# A nanobody against a C-type lysozyme inhibitor domain

The starting design is a 115-residue nanobody set against a C-type lysozyme inhibitor domain-containing protein from Alphaproteobacteria.

Target sequence: MSGFAAVALMLGLGLPAAANAEGARIVFDCTGADGTITRFVVAPVETDATGKGPIRVIFSGKTYDGVAASNRGPFQFGTEAEHFALLIEGEADGGGLKAQLHHATATASTLTPFTCETDI

Starting nanobody: QVQLQESGGGLVQPGGSLRLSCAASGSNFASYRMGWYRQPPGKQREWVATITSAGMILYADSVKGRFAISRDNAKNTVYLQMNDLKPEDTAVYYCNARRRGVDSWGQGTQVTVSS

The predicted pose of the binder on its target:
């Protein structure tokens, strides 16, 4: 209980000026093999000029704390029990962004391929 | 609809540098994903580099560390800085703009790296 108040204060920090207001968030609309579109919203918290550092990710109606290795990812997020990494691998045939979502728990690990659009 | 025109190609010795430019006409340049592709002699066109509207940058493995993509939205222009050029970089280089899954292409500019 005591730790969530400190987390809430850290999560209340505004975006730094280096992250810029407009265009700071990256929205991915990712199409899976079944044609279903899943949205990831990657918001910088305290990232450097290359996009490395703390982020917040909105995915499946939940907001996660996370970290980005750069503005192109990987974007790692989740909880201690459930980890996600969104990996952007380049362009797919047809021009969308080739991506994978790694989803890991204590007992299971999956990779789900996606083709993503970011310039919606 | 956006129209694209590449420039800056030419003949260069190995180890040299070139900067390609791609001028875009039309509205909403800032909303487009921009990219560079190349077609080496006798080969299929291959992806080189991407810069999204949000500034996310991706490179093909063959050019990482040597090429740098950038954009200037005020000038409706995307650039490809090519350093440490190698004979295998010889190709026609094409500019690409993509929005909402729809691509536009330039006419290409020739880059020749000759030892």
């Amino acid at each position: 209980m005591s730790g969530f108040a400190a987390v809430a204060l850290m999560l209340g920090l505004g975006l730094p000026a280096a992250a810029n207001a407009e265009g700071a968030r990256i929205v991915f609309d990712c199409t899976g093999a079944d044609g279903t579109i899943t949205r990831f919203v990657v918001a910088p918290v305290e990232t450097d000029a290359t996009g490395k550092g703390p982020i917040r990710v909105i995915f499946s109606g939940k907001t996660y704390d996370g970290v980005a290795a750069s503005n192109r990812g990987p974007f790692q997020f989740g909880t201690e029990a459930e980890h996600f990494a969104l990996l952007i691998e380049g362009e797919a045939d047809g021009g969308g962004l080739k991506a994978q979502l790694h989803h890991a728990t204590a007992t299971a690990s999956t990779l789900t391929p996606f083709t993503c659009e970011t310039d919606i | 609809q956006v129209q694209l025109q590449e420039s800056g190609g030419g003949l260069v010795q190995p180890g040299g540098s070139l900067r390609l430019s791609c001028a875009a006409s039309g509205s909403n340049f800032a909303s487009y994903r921009m990219g560079w592709y190349r077609q080496p002699p006798g080969k299929q066109r291959e992806w080189v580099a991407t810069i999204t509207s949000a500034g996310m940058i991706l490179y093909a493995d063959s050019v990482k560390g040597r090429f740098a993509i950038s954009r200037d939205n005020a000038k409706n222009t995307v650039y490809l800085q090519m350093n440490d050029l190698k004979p295998e970089d010889t190709a026609v280089y094409y500019c690409n703009a993509r929005r909402r899954g729809v691509d536009s292409w330039g006419q290409g500019t020739q880059v020749t790296v000759s030892s």

Numbering is sequential along each chain, not by an antibody scheme. All structures and binding effects here are computed, and none has been tested experimentally.

The target's Glu91 forms a salt bridge with the nanobody's Arg33 and hydrogen bonds with its Tyr37, Trp47 and Thr50. CDR2 lies against the target's Phe28, Arg72 and Ile88, while CDR3 reaches its Gly94, Gly95, Glu117 and Asp119. This design is the first running best, and each variant alters the running best of the moment.

## Ile57→Leu and Arg98→Ala

The nanobody's Ile57 grazes the target's Asn71 and Arg72. Its Arg98 pairs with target Glu117 and hydrogen-bonds to the Gly94 and Gly95 backbone. Is the variant predicted to bind more tightly than the running best?

No, far less tightly, and it has no reliable placement. Losing arginine's charge and hydrogen bonds is the likelier cause, though the changes come together.

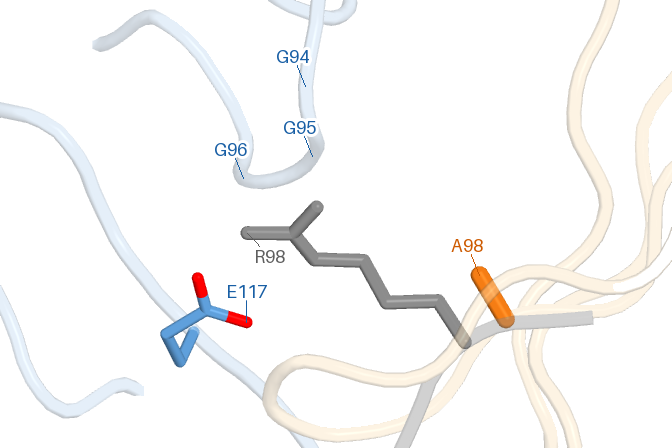
Arg98→Ala near target Gly94, Gly95 and Glu117, with the old side chain gray, the new one orange and target residues blue. In every panel, a dashed line is a polar contact in that particular model; a bond that most other predictions lack is treated as absent in the text.

## Arg33→Tyr, Arg99→Leu and Arg100→Gln

The nanobody's Arg33 bridges to target Glu91, Arg99 brushes target Asp119, and Arg100 meets that aspartate backbone to backbone. Is predicted binding worse or better?

Much worse, with no dependable pose. Stripping positive charge from beside an acidic surface plausibly costs attraction.

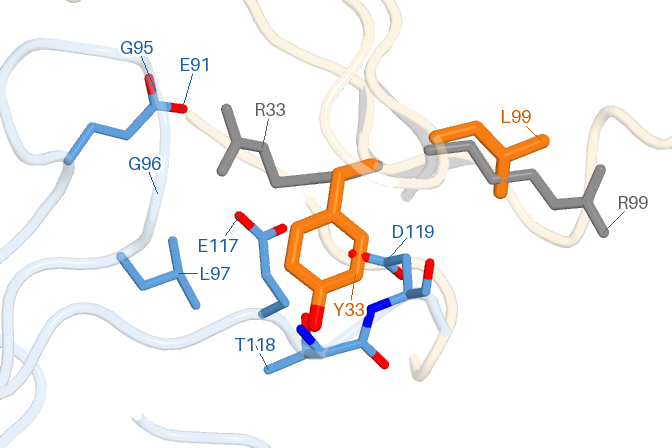
Arg33→Tyr and Arg99→Leu on the earlier pose, near target Glu91, Leu97 and Asp119.

## Thr52→Ser and Asp103→Gly

The nanobody's Thr52 skims target Thr118 and Asp119, and its Asp103 skims target Gly94. Do these changes undermine the running best's modeled binding?

Yes, severely, and the placement becomes uncertain. Such faint contacts do not explain the loss.

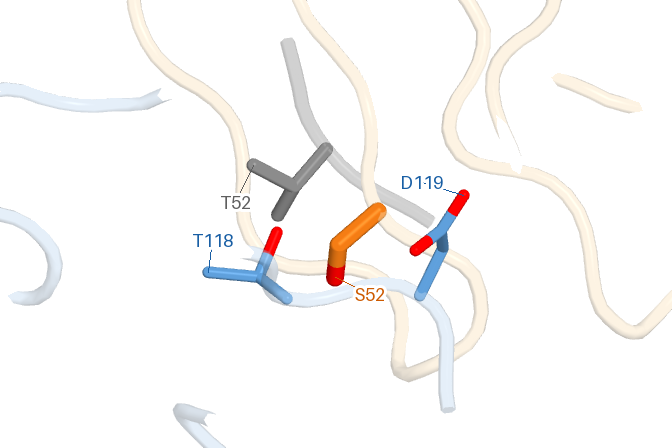
Thr52→Ser beside target Thr118 and Asp119.

## Tyr32→Phe and Arg33→Gly

The nanobody's Tyr32 hardly reaches target Asp119. Besides pairing with target Glu91, Arg33 lies against Leu97 and Asp119 and bonds to the Gly95 backbone. Should this variant bind more tightly?

No, predicted binding is far weaker, without a settled pose. Losing arginine's entire side chain probably matters more than losing tyrosine's hydroxyl.

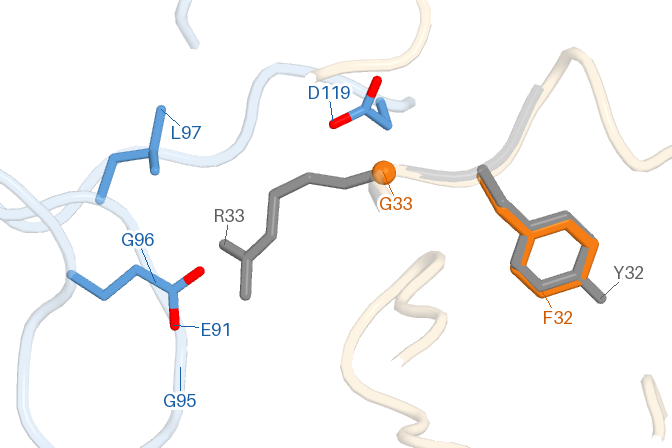
Arg33→Gly and Tyr32→Phe on the earlier pose, near target Glu91, Gly95 and Asp119.

## Thr50→Tyr and Arg99→Lys

The nanobody's Thr50 hydrogen-bonds to target Glu91, while Arg99 only brushes target Asp119. Is binding expected to be worse or better?

Far worse, and no trustworthy complex emerges. Lysine keeps the charge, so suspicion falls on tyrosine, whose ring may carry its hydroxyl past the glutamate.

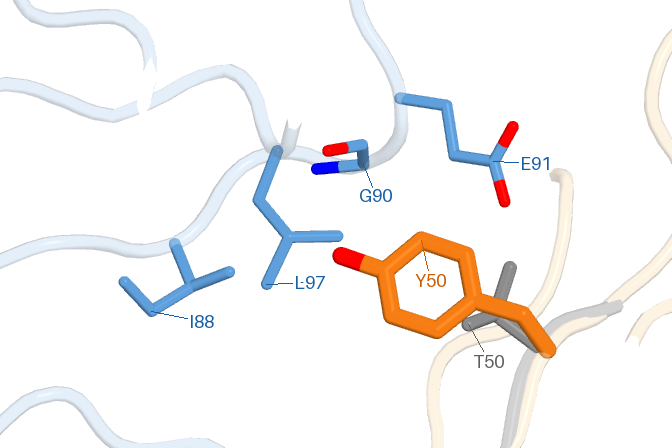
Thr50→Tyr on the earlier pose, near target Ile88, Gly90 and Glu91.

## Ser31→Asn, Thr52→Val and Gly55→Leu

The nanobody's Ser31 and Thr52 lightly touch the target around Asp119, and Gly55's backbone bonds to target Asn71. Do these changes undermine predicted binding?

No, they build on it, and all three enter the running best. Asn31 bonds to the target's Ile120 backbone, Val52 nestles against its Ile26, Thr118 and Ile120, and Leu55 meets its Ile26, Val42 and Phe75. The pose shifts: the nanobody's Ile57 now makes a backbone bond to target Asn71, while Ser53 and Arg33 let go of target Asp119. Covering nonpolar surface likely outweighs those losses, but no single change can take the credit.

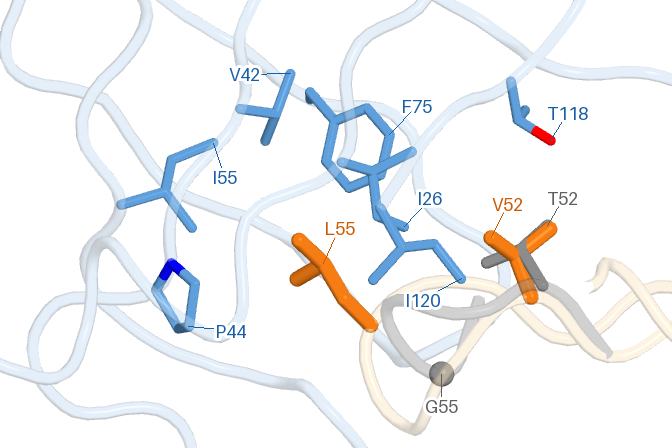
Gly55→Leu and Thr52→Val near target Ile26, Val42, Phe75 and Ile120, with the old binder laid onto the new pose.

## Arg33→Ser and Gly101→Val

The nanobody's Arg33 still engages target Glu91, Gly95 and Leu97, and Gly101 just reaches target Glu117. Is tighter binding predicted?

No, much looser, with no reliable pose. Serine cannot replace the salt bridge, and valine may also restrict CDR3.

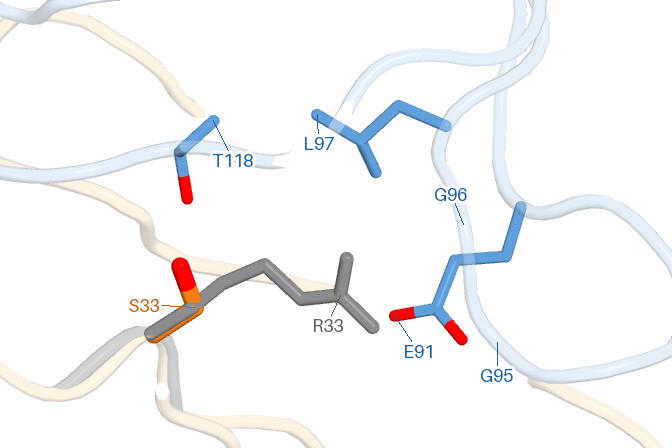
Arg33→Ser on the earlier pose, near target Glu91, Gly95 and Leu97.

## Ser53→Thr

The nanobody's Ser53 now makes only glancing contact with target Ile26. Is modeled binding worse or better with threonine?

Better, and Thr53 is carried forward. It rests against the target's Ile26 and Ile120, suggesting that the added methyl group fills a nonpolar gap. Elsewhere, the nanobody's Leu55 gains contact with target Thr47, and its Gly101 backbone bonds to target Glu117.

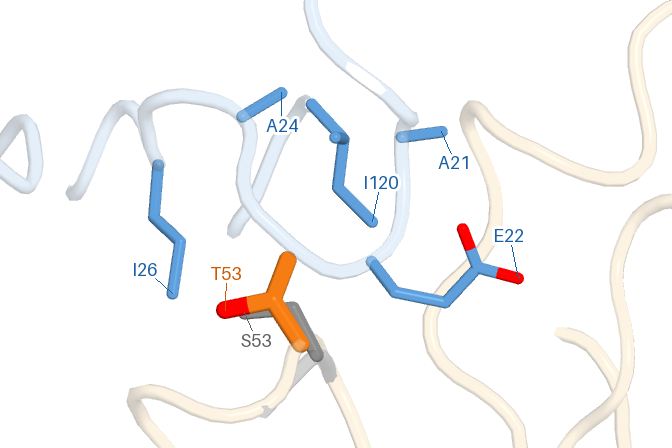
Ser53→Thr beside target Ile26 and Ile120.

## Arg98→Lys

The nanobody's Arg98 pairs with target Glu117, bonds to the Gly94 backbone and leans on Gly95. Does lysine undermine the predicted binding?

Yes, greatly. Lys98 loses those contacts and merely grazes target Glu91, which also loses its hydrogen bonds from the nanobody's Tyr37 and Trp47. Charge alone seems insufficient: arginine's longer, forked side chain can hold an acid and a backbone at once, as neither lysine nor alanine does here.

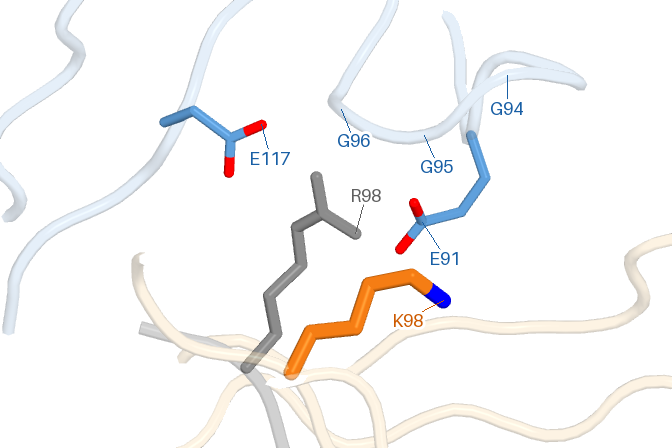
Arg98→Lys near target Glu91, Gly94, Gly95 and Glu117.

## Thr50→Pro

The nanobody's Thr50 retains its hydrogen bond to target Glu91. Is the proline variant expected to bind more tightly?

No, far less tightly, and its position is unresolved. Proline has no hydroxyl to offer and may distort the nanobody's strand.

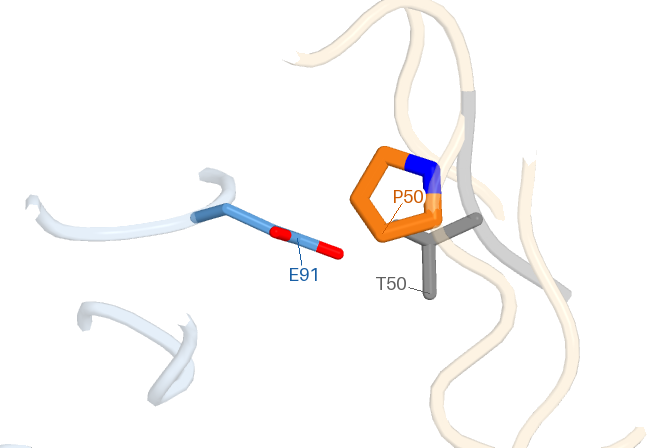
Thr50→Pro on the earlier pose, beside target Glu91.

## Met56→Leu and Ile57→Leu

The nanobody's Met56 lies against target Arg72, Phe75 and Ile88, while Ile57 touches target Asn71 and shares a backbone bond with it. Is predicted binding worse or better?

Better, and both changes join the running best. Leu56 keeps target Arg72 and Ile88 but trades Phe75 for Ile26 and Phe28, while Leu57 preserves its predecessor's contacts. Branched leucine may fit this hydrophobic patch more snugly than methionine, although the pair is not separated. Leu57's presence here also points to Ala98 as the problem in the first variant.

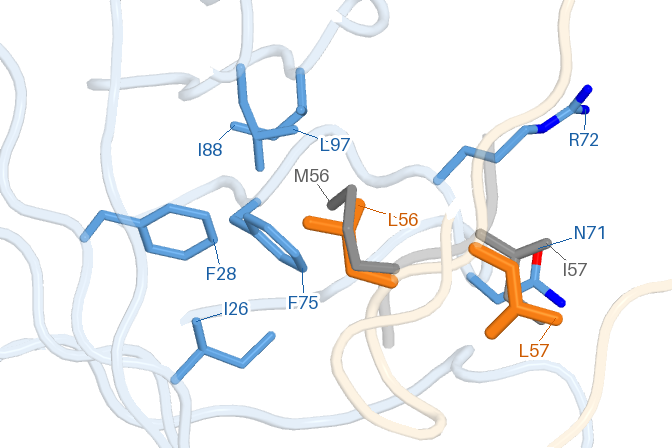
Met56→Leu and Ile57→Leu near target Ile26, Phe28, Asn71, Arg72 and Ile88.

## Val52→Asn and Leu58→Ile

The nanobody's Val52 sits against target Ile26, Thr118 and Ile120, and Leu58 covers target Ile88 and Gly90. Do these changes undermine modeled binding?

Yes, badly, leaving no credible pose. Asparagine puts a polar amide among nonpolar groups, and isoleucine branches closer to the backbone than leucine. Either could spoil the fit.

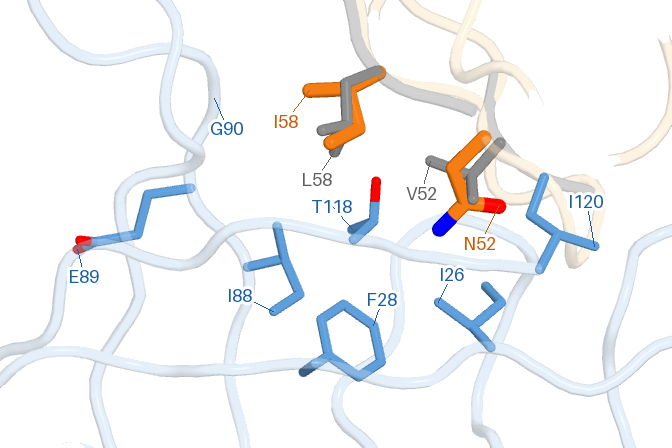
Leu58→Ile and Val52→Asn on the earlier pose, near target Ile26, Ile88, Gly90 and Ile120.

## Arg33→Leu, Leu55→Trp and Leu56→Phe

The nanobody's Arg33 pairs with target Glu91, Leu55 now lies along target Val42, Ala43, Pro44 and Thr47, and Leu56 occupies the target's Phe28 patch. Does the variant bind more tightly in the prediction?

No, far less tightly, and it cannot be placed reliably. The lost salt bridge, crowding by the rings, or both may be responsible.

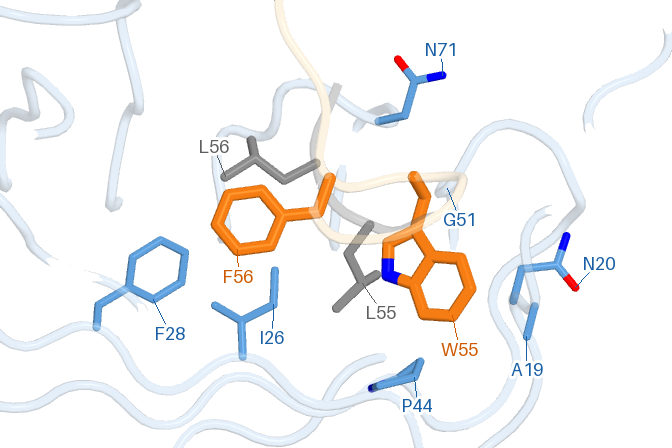
Leu56→Phe and Leu55→Trp on the earlier pose, near target Ile26, Phe28 and Pro44.

## Leu55→Lys

The nanobody's Leu55 covers the target's Val42, Ala43, Pro44 and Thr47. Is binding expected to be worse or better with lysine?

Far worse, with no convincing pose. This largely nonpolar stretch probably offers little to repay the cost of shielding a charge from water.

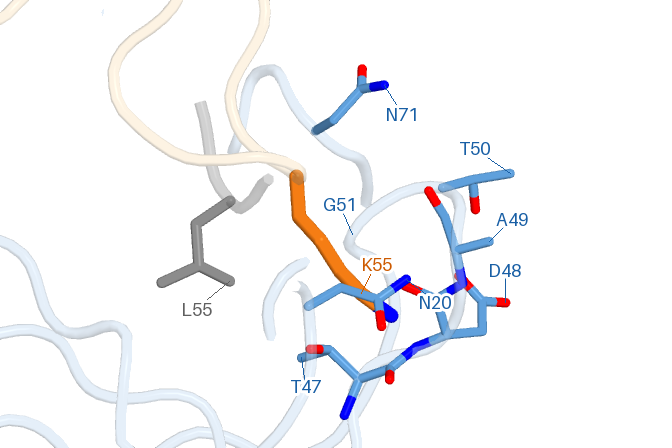
Leu55→Lys on the earlier pose, near target Thr47, Asp48 and Asn71.

## Asn31→Asp and Leu56→Phe

The nanobody's Asn31 bonds to the target's Ile120 backbone, and Leu56 contacts target Ile26, Phe28, Arg72 and Ile88. Do these changes undermine predicted binding?

Yes, by a wide margin. Phe56 keeps the same neighbors, but Asp31 loses the hydrogen bond. The pose shifts, taking the nanobody's Val52 and Thr53 off target Ile26, and Thr53 off Ile120 too. Aspartate's inability to donate a hydrogen bond could explain this, as could the ring wedging CDR2 away.

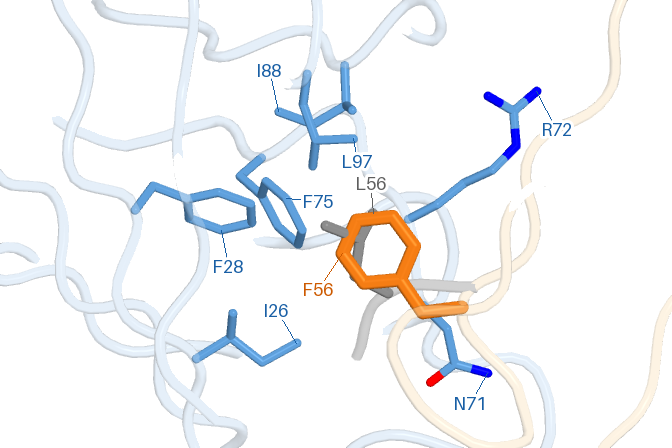
Leu56→Phe near target Ile26, Phe28, Arg72 and Ile88.

## Ala30→Trp, Thr50→Asn and Leu58→Phe

The nanobody's Ala30 brushes target Ile120, Thr50 bonds to target Glu91, and Leu58 rests on target Ile88 and Gly90. Is the variant predicted to hold on more tightly?

No, much less tightly, and its placement is doubtful. The rings may not fit, and asparagine, like tyrosine and proline, may miss threonine's bonding geometry.

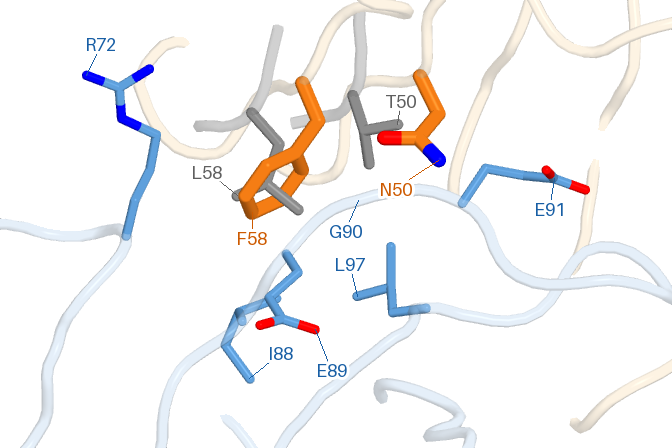
Leu58→Phe and Thr50→Asn near target Ile88, Gly90 and Glu91.

## Asn31→Phe and Leu56→His

The nanobody's Asn31 bonds to target Ile120, and Leu56 sits among target Ile26, Phe28, Arg72 and Ile88. Is computed binding worse or better?

Much worse, again without a dependable pose. Phenylalanine cannot make the side-chain hydrogen bond, and histidine brings a polar ring to a site that seems to suit leucine. Their effects cannot be separated.

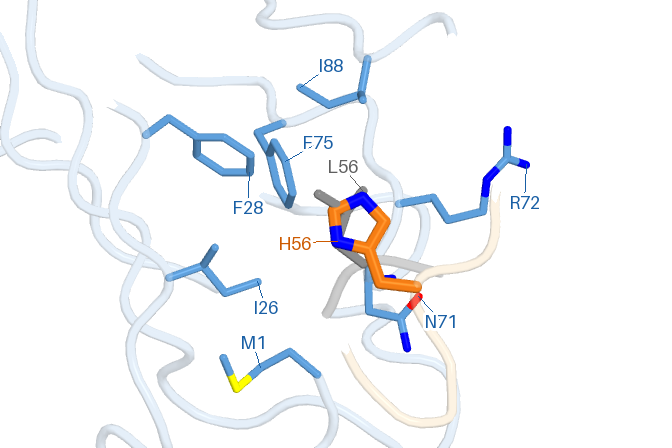
Leu56→His on the earlier pose, near target Ile26, Phe28, Arg72 and Ile88.

## The overall best design

The best design carries Ser31→Asn, Thr52→Val, Ser53→Thr, Gly55→Leu, Met56→Leu and Ile57→Leu. It is predicted to bind far better than the start, with a confidently modeled interface.

Final nanobody: QVQLQESGGGLVQPGGSLRLSCAASGSNFANYRMGWYRQPPGKQREWVATIVTALLLLYADSVKGRFAISRDNAKNTVYLQMNDLKPEDTAVYYCNARRRGVDSWGQGTQVTVSS

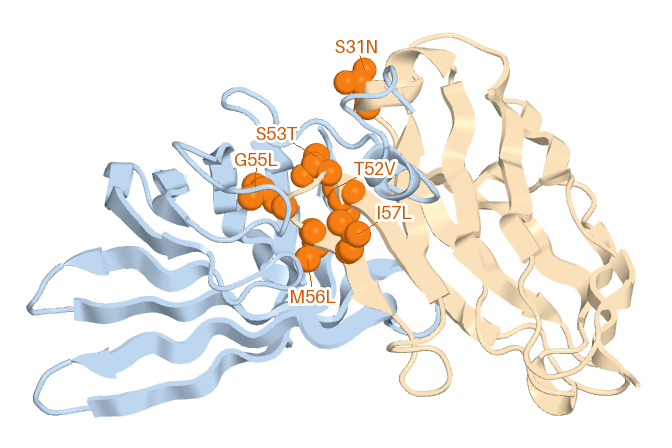
The whole final complex, with the target pale blue, the binder pale orange and side chains that differ from the start as orange spheres.

## What this target wants

At the target's acidic residues, the predictions favor positive charge and well-placed hydrogen bonds. The nanobody's Arg33, Tyr37, Trp47 and Thr50 surround target Glu91, Arg98 holds target Glu117, and Arg99 and Arg100 form salt bridges with target Asp119. Single changes support Arg98 and Thr50 directly, whereas Arg33 is only ever replaced alongside other residues.

On the target's nonpolar surface, from Ile120 and Ile26 across to Val42 and Ile88, they favor small to medium side chains with nonpolar bulk: the nanobody's Val52, Thr53, Leu55, Leu56 and Leu58. At the edges, its Asn31 bonds to the target's Ile120 backbone and its Leu57 backbone to target Asn71.

The predictions argue against replacing nanobody Arg33 or Arg98, even with lysine at 98, and against proline at 50 or lysine at 55. Rings at 55, 56 or 58 and asparagine at 52 also look unfavorable, though that evidence comes only from combined changes.